Reshaping a nanobody against gamma-soluble NSF attachment protein

The target is a gamma-soluble NSF attachment protein from a flowering plant, possibly a single domain of it. The site lies on helices and mixes charged side chains, many of them acidic, with nonpolar and aromatic ones.

Target sequence: MPDHQIAAMEPDPIAVGASSSPARASELYRECGRPQPASDALAKGASALEEKSPEEAIKMYDEACSVLEEDGKEQMAFDLYHAAAALYIKMVKYSDAGALFLRLGSAADKCNAINSQCKAYLSAIIIYLYTHDF

Starting nanobody: EVQLVESGGGLVQPGGSLRLSCTTSTSLSKFKRMGWYRQAPGKQRELVASITSYGNTNYADSMKGRFTISRDNARNTVFLEMNNLTTEDTAVYYCNAGQWRFYPDGSEYWGQGTQVTVSS

Structure prediction before any mutation:
């Protein structure tokens, strides 16, 4: 049986390992020059940690953001800000969620992503209003 | 209070090697990024290498291939292996621990520095 059968569908060994060690999978993807799968591995790991280790999940979302931003993919990282802010809300850490939306607004400003900037600042205002008596 | 203590500096001949160590008073996991900066006399402090808690490394272009950053979480220590040193590498080397972006009140910390001198 020759070496030229349809071998283009080999399993991605990094993807196979991602469920058990997101940090290791992300490292391997970065070594192969694939920053988006590296970030996705970290984000998936963060999501899996949210209930058991929410503070570690926040750190893993932060690293996933960094992987994209260091590759110049700043707008792709906005969803990770949202995921981390949603987790802070679940943790009843409203002031931390608000601060994260302000940082997202600043990141969107640097990208000239005006709609994302406005939505982020609005989200921060909404959290302020919900946490203060009127 | 977080403390960073550098060691391993000294005098070395051109072409030689040194290993710098930075030990922290707390778990390395409290920091997003640990790194090494250097400052030669009359120059601005510049990045040499950094490593995140998830193993993402970054090297200044001129150090790439000669320097290696690594971490040992059990010993709260970050290392810089420096090979093929030249007189241009003479500087005070500082350990740095950087803040998490998603923690607005995170702090940045610096060691006192360790002198590396490369001369014949």
């Amino acid at each position: 049986m020759p070496d030229h059968q349809i071998a283009a569908m080999e399993p991605d060994p990094i993807a196979v390992g991602a469920s058990s060690s997101p940090a290791r999978a992300s490292e391997l993807y970065r070594e192969c020059g694939r920053p988006q799968p590296a970030s996705d591995a970290l984000a998936k790991g963060a999501s899996a940690l949210e209930e058991k280790s929410p503070e570690e999940a926040i750190k893993m979302y932060d690293e996933a953001c960094s992987v994209l931003e260091e590759d110049g993919k700043e707008q792709m990282a906005f969803d990770l800000y949202h995921a981390a802010a949603a987790l802070y809300i679940k943790m009843v850490k409203y002031s931390d969620a608000g601060a994260l939306f302000l940082r997202l607004g600043s990141a969107a400003d640097k990208c000239n992503a005006i709609n994302s900037q406005c939505k982020a600042y609005l989200s921060a205002i909404i959290i302020y209003l919900y946490t203060h008596d009127f | 209070e977080v403390q960073l203590v550098e060691s391993g500096g000294g005098l070395v001949q051109p072409g030689g090697s040194l290993r710098l160590s930075c030990t922290t008073s707390t778990s390395l996991s409290k920091f997003k990024r640990m790194g090494w900066y250097r400052q030669a006399p009359g120059k601005q402090r510049e990045l040499v290498a950094s490593i995140t808690s998830y193993g993402n490394t970054n090297y200044a272009d001129s150090m790439k291939g000669r320097f290696t950053i690594s971490r040992d979480n059990a010993r709260n220590t970050v290392f810089l292996e420096m090979n093929n040193l030249t007189t241009e590498d003479t500087a005070v080397y500082y350990c740095n621990a950087g803040q998490w972006r998603f923690y607005p009140d995170g702090s940045e910390y610096w060691g006192q520095g360790t002198q590396v001198t490369v001369s014949s």

Numbering is sequential along each chain rather than by an antibody scheme. All structures and binding changes here are computed, and none has been checked by experiment. Each variant makes replacements in the reference, the best nanobody so far.

What happens on changing tryptophan 100 to glutamine and proline 104 to tyrosine, both in the CDR3 loop? Computed binding goes down. In the reference, Trp100 rests against target Lys59 and Asp62, and the Pro104 backbone hydrogen-bonds to target Arg103. The variant cannot be placed reliably, and neither replacement can be blamed alone.

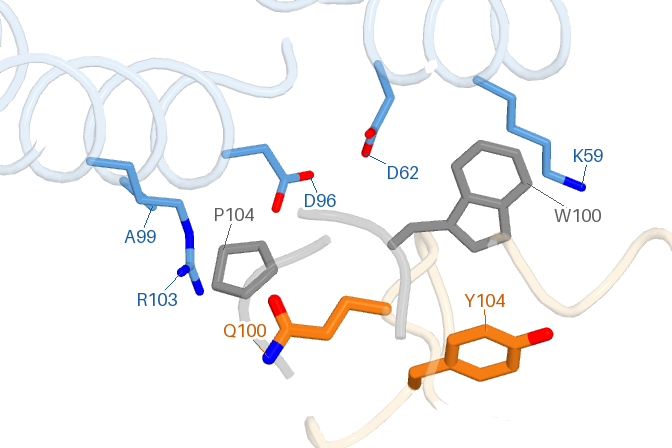
Tryptophan 100 to glutamine and proline 104 to tyrosine, overlaid on the reference pose, with old side chains gray, new ones orange, and target residues including Lys59, Asp62 and Arg103 blue. Dashes in these pictures mark polar contacts in a single prediction; the text counts only contacts that most of the models share.

What about tryptophan 100 to glycine alone? This is predicted to be harmful. The binding geometry is uncertain, but glycine has no side chain to cover target Lys59 and Asp62, which probably explains the loss.

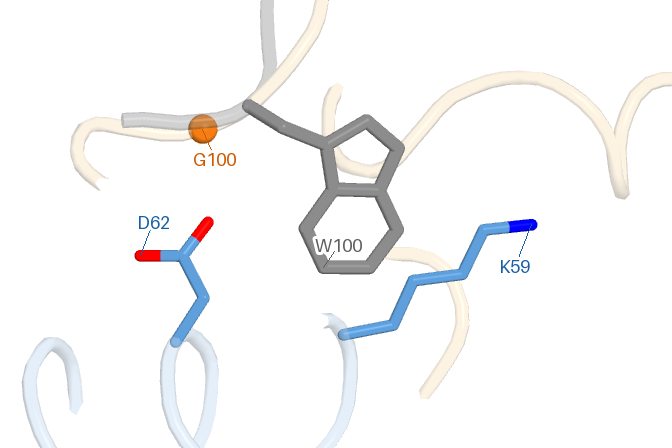
Tryptophan 100 to glycine, beside target Lys59 and Asp62.

How does threonine 52 to isoleucine, in CDR2, fare? It scores below the reference, with no dependable model of the complex. Thr52 both touches and hydrogen-bonds to target Glu63. Isoleucine is similarly branched but lacks the hydroxyl, suggesting that the polar group matters.

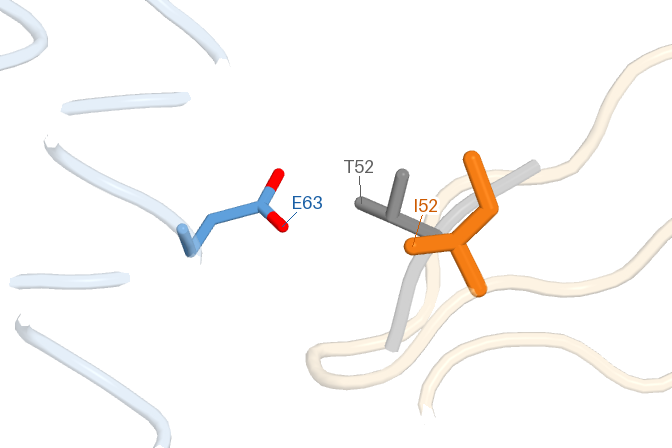
Threonine 52 to isoleucine, beside target Glu63.

What follows from lysine 32 to leucine, asparagine 56 to aspartate and tyrosine 103 to threonine, one in each CDR? The set is predicted to destabilize the complex. Its arrangement is unresolved, but leucine cannot reproduce the salt bridges from Lys32 to target Asp62 and Glu63, and aspartate adds negative charge near an acidic surface. Either could contribute.

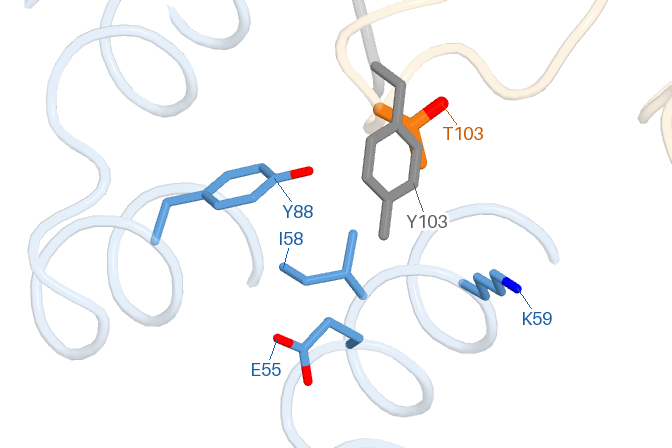
Tyrosine 103 to threonine, with target Glu55, Lys59 and Tyr88.

And serine 29 to leucine in CDR1, with asparagine 56 to aspartate and tyrosine 103 to aspartate? Computed binding goes down, and no trustworthy structure emerges. In the reference, Ser29 and Tyr103 contact target Lys59, while Asn56 meets target Arg30. Despite those basic partners, the site's carboxylates may repel the added aspartates.

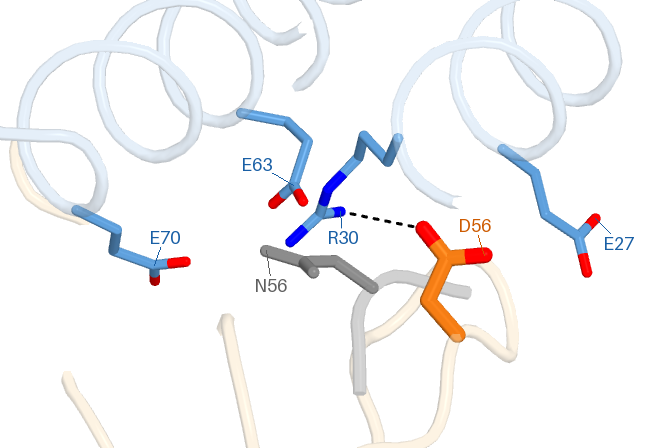
Asparagine 56 to aspartate, with target Glu27, Arg30, Glu63 and Glu70.

What does tyrosine 103 to threonine do by itself? Computed binding goes up sharply, and this becomes the reference. The tyrosine leans on target Lys59 and hydrogen-bonds to the Glu55 backbone, whereas threonine only grazes target Tyr88. Binder Phe102 gains contact with target Leu80, although binder Lys32 and Tyr54 lose their respective links to Glu63 and Leu42. A smaller neighbor may let Phe102 settle better. The earlier loss with Thr103 therefore seems due to its companion replacements.

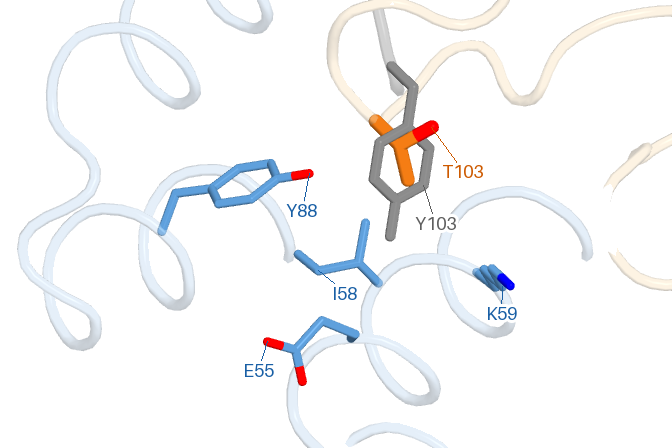
Tyrosine 103 to threonine, near target Glu55, Ile58, Lys59 and Tyr88.

How does tryptophan 100 to phenylalanine compare? It is predicted to be very damaging, leaving the nanobody's placement uncertain. In this background, the smaller ring apparently cannot stand in for tryptophan against target Lys59 and Asp62.

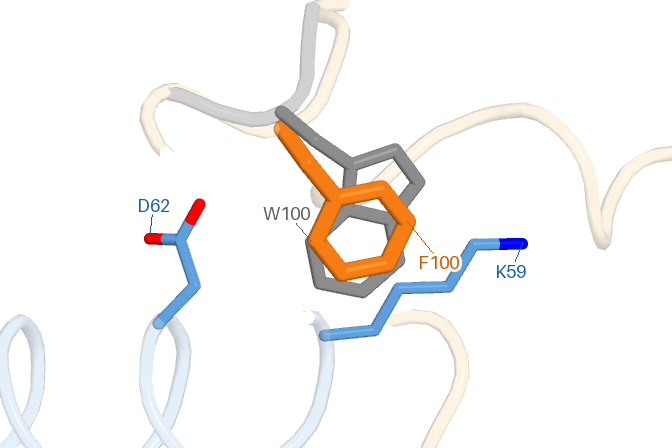
Tryptophan 100 to phenylalanine, beside target Lys59 and Asp62.

What comes of tyrosine 54 to threonine, in CDR2? The variant scores far below the reference and yields no reliable complex. The tyrosine spans target Ala23, Met60 and Glu63, a surface that threonine is probably too short to cover.

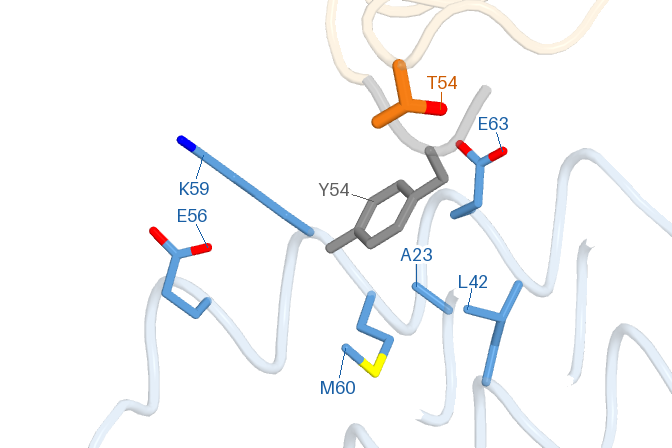
Tyrosine 54 to threonine, with target Ala23, Met60 and Glu63.

What if CDR2 instead changes tyrosine 54 to phenylalanine and asparagine 56 to arginine? The pair is predicted to stabilize the complex and is carried forward. Phe54 keeps the ring's contacts and adds target Lys59. Where Asn56 hydrogen-bonds to target Arg30 and Glu70, Arg56 forms salt bridges with Glu63 and Glu70 and lies along Ser66 and Val67. These gains plausibly outweigh the nearby positive charge of target Arg30, though the replacements' separate effects are unknown.

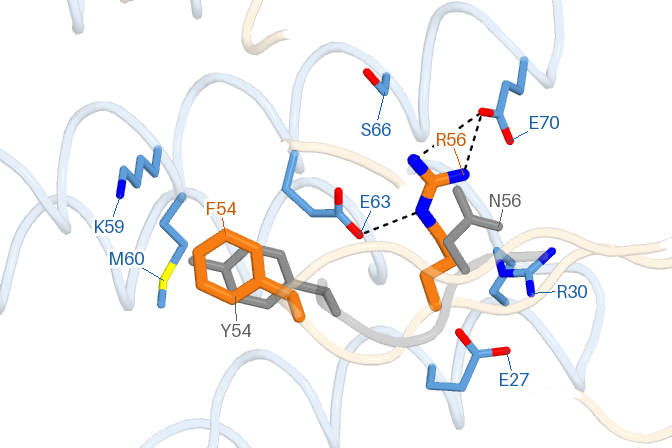
Tyrosine 54 to phenylalanine and asparagine 56 to arginine, with target Arg30, Met60, Glu63 and Glu70.

What results from lysine 32 to alanine and methionine 34 to valine in CDR1, plus tryptophan 100 to phenylalanine? The combination is predicted to be advantageous and becomes the reference. Ala32 gives up a salt bridge to target Asp62 and a hydrogen bond to Ser66, while binder position 34 makes no lasting contact before or after. Phe100 covers target Lys59 and Asp62 as tryptophan does. Since Phe100 alone scores far lower, its effect seems to depend on these CDR1 replacements or the preceding CDR2 pair.

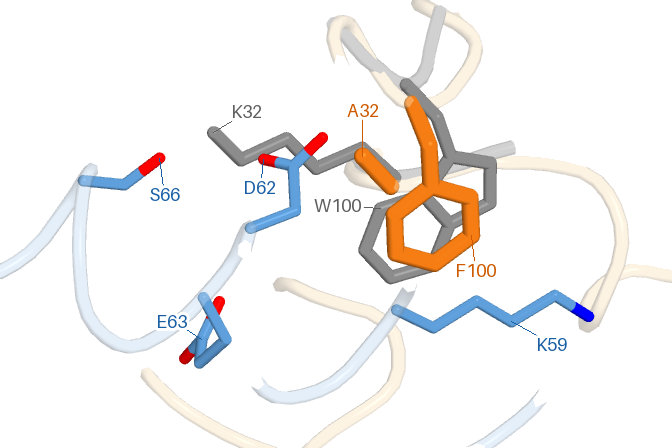
Tryptophan 100 to phenylalanine and lysine 32 to alanine, with target Lys59, Asp62 and Ser66.

How about lysine 30 to aspartate, serine 53 to glycine and glycine 106 to alanine, one per CDR? Together they are predicted to be helpful, and all are kept. None of the new residues steadily touches the target, and of the old ones only Gly106 brushes target Arg103. The contacts do not explain this gain.

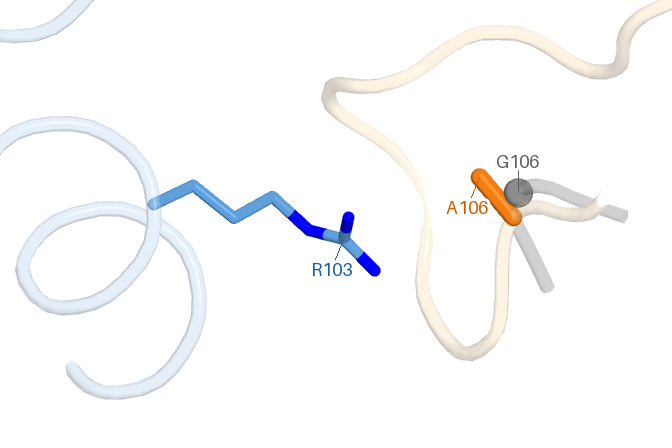
Glycine 106 to alanine, with target Arg103.

What is the effect of phenylalanine 100 to methionine? Computed binding goes down steeply. Methionine still meets target Lys59 and Asp62, but binder Arg101 loses its hydrogen bond to target Ser66 while other contacts form. A rigid ring may brace the loop better than a flexible chain.

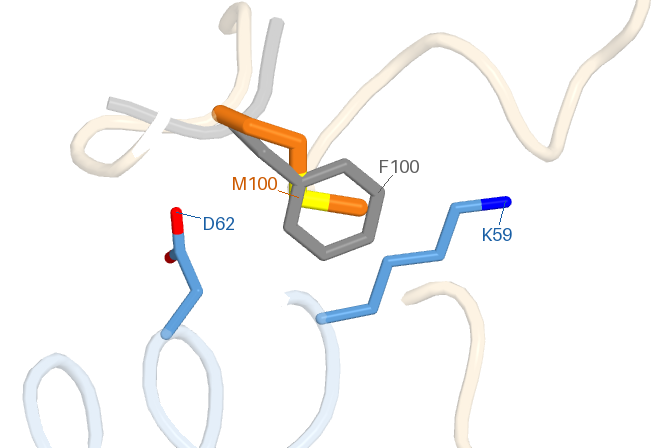
Phenylalanine 100 to methionine, beside target Lys59 and Asp62.

Where do phenylalanine 54 to tyrosine, phenylalanine 102 to leucine and alanine 106 to valine lead? The variant scores below the reference. Leu102 stays in the target pocket lined by Tyr61, Cys65, Tyr81, Ala84 and Leu100 but no longer reaches Leu80. Tyr54 loses target Lys59, and Val106 gains target Arg103. Poorer pocket filling is one possible cause.

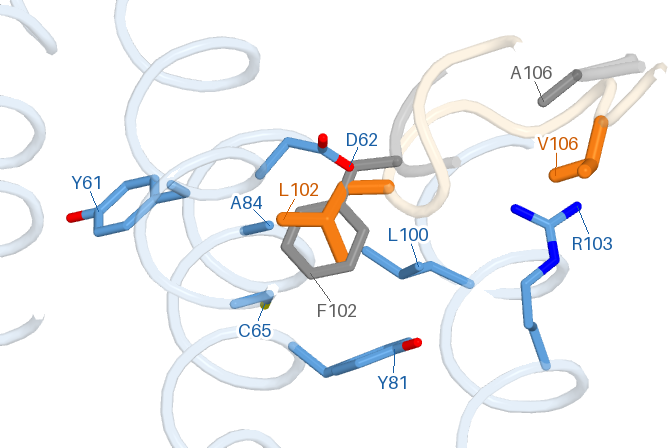
Phenylalanine 102 to leucine and alanine 106 to valine, with target Tyr61, Tyr81, Leu100 and Arg103.

What of serine 29 to asparagine, phenylalanine 54 to tyrosine and arginine 101 to proline? They are predicted to be very harmful. Pro101 loses arginine's salt bridges to target Asp62 and Glu69 and, lacking an amide hydrogen, the backbone bond to Asp62. Asn29 loses the backbone bond to target Lys59, and Tyr54 retains only target Glu63.

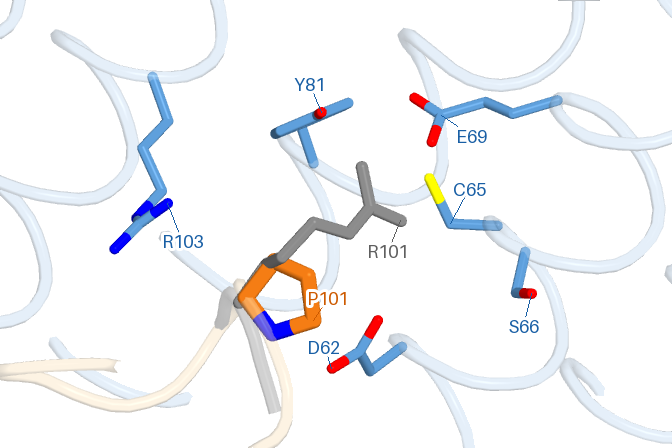
Arginine 101 to proline, with target Asp62, Ser66 and Glu69.

And arginine 101 to isoleucine alone? It is predicted to destabilize the complex greatly. Isoleucine keeps the backbone bond to target Asp62 but loses the salt bridges and the hydrogen bonds to target Ser66 and Arg103. This acidic patch appears to need a long, positive side chain.

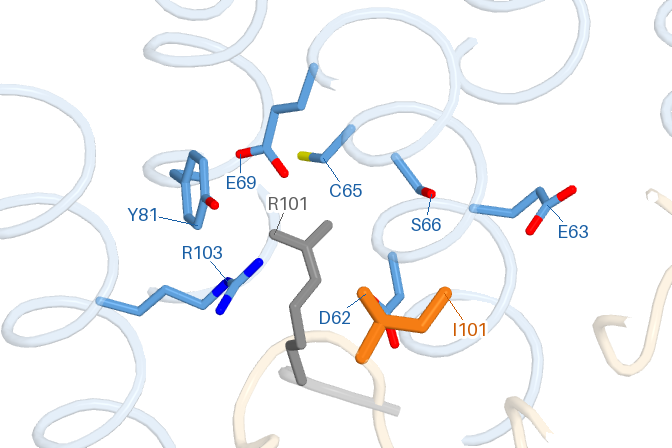
Arginine 101 to isoleucine, with target Asp62, Ser66 and Glu69.

How do phenylalanine 102 to valine and proline 104 to tyrosine fare? They score far below the reference. Val102 picks up target Ile58 but loses Tyr61, Cys65, Leu80 and the backbone bond to Tyr88. Tyr104 trades faint contacts with target Tyr88 and Asp96 for packing against Ala99. An underfilled pocket is a likely contributor.

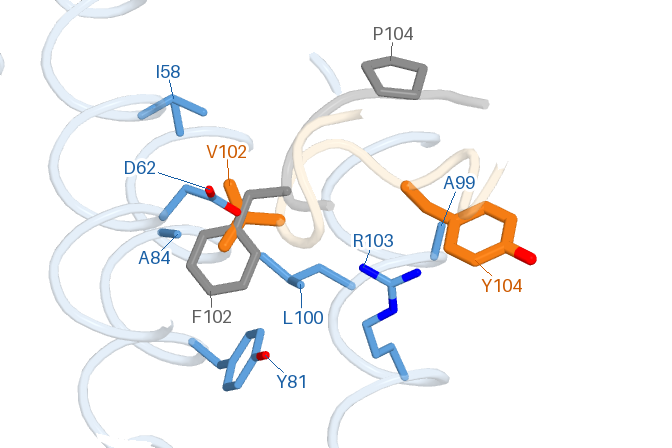
Phenylalanine 102 to valine and proline 104 to tyrosine, with target Ile58, Tyr81 and Ala99.

What happens with phenylalanine 100 to isoleucine, arginine 101 to lysine and proline 104 to leucine? Computed binding goes down. Ile100 and Lys101 preserve their predecessors' interactions, and Leu104 settles against target Asp96, so the contacts offer no clear reason.

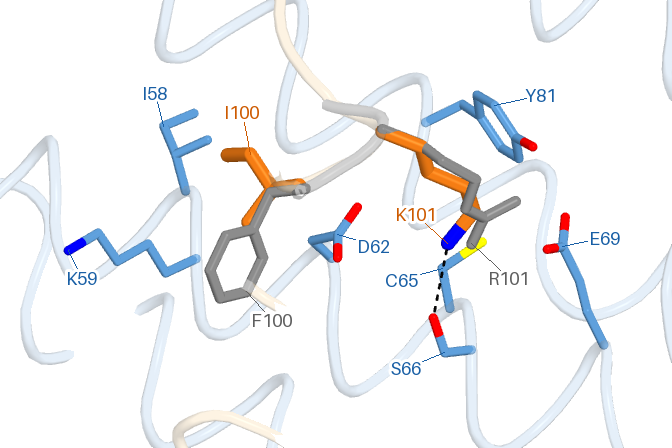
Arginine 101 to lysine and phenylalanine 100 to isoleucine, with target Lys59, Asp62 and Glu69.

What about phenylalanine 54 to isoleucine, arginine 56 to glutamine and phenylalanine 102 to tryptophan? The set is predicted to be severely damaging, with no credible bound arrangement. Glutamine cannot form salt bridges with target Glu63 and Glu70, isoleucine removes a ring, and tryptophan may overfill the pocket.

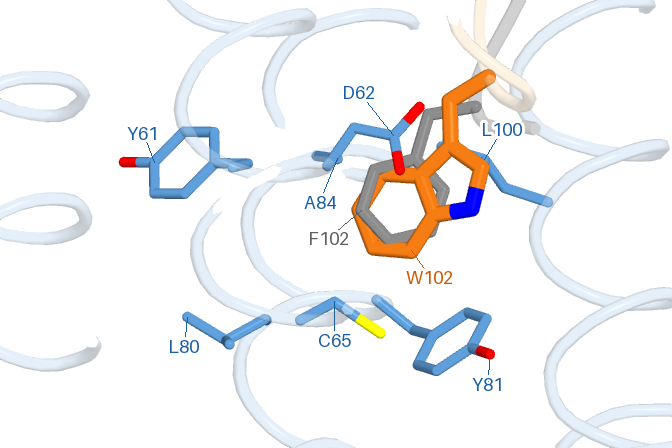
Phenylalanine 102 to tryptophan, with target Tyr61, Cys65, Leu80 and Tyr81.

The best design overall carries Asp30, Ala32, Val34, Gly53, Phe54, Arg56, Phe100, Thr103 and Ala106, and its computed binding is far above that of the starting nanobody.

Its sequence: EVQLVESGGGLVQPGGSLRLSCTTSTSLSDFARVGWYRQAPGKQRELVASITGFGRTNYADSMKGRFTISRDNARNTVFLEMNNLTTEDTAVYYCNAGQFRFTPDASEYWGQGTQVTVSS

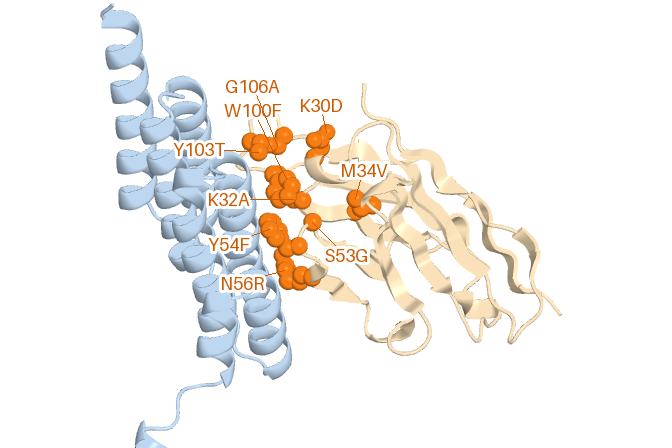
The final complex, with the target pale blue, the nanobody pale orange and side chains that differ from the start as orange spheres.

The predictions favor an interface carried by CDR2 and CDR3. In CDR3, they favor Phe102 filling the nonpolar pocket, Arg101 pairing with target Asp62 and Glu69, and threonine over tyrosine at 103. Binder position 100 does best with an aromatic ring against target Lys59 and Asp62, the choice of ring depending on the surrounding sequence. In CDR2, they favor the Thr52 hydroxyl beside target Glu63, a ring at 54 over target Ala23 and Met60, and Arg56 reaching target Glu63 and Glu70.

They disfavor removing the rings at binder positions 54 and 100 or the positive charge at 101. Resizing Phe102 and placing aspartate at 56 also look unfavorable, though that evidence comes only from combined replacements.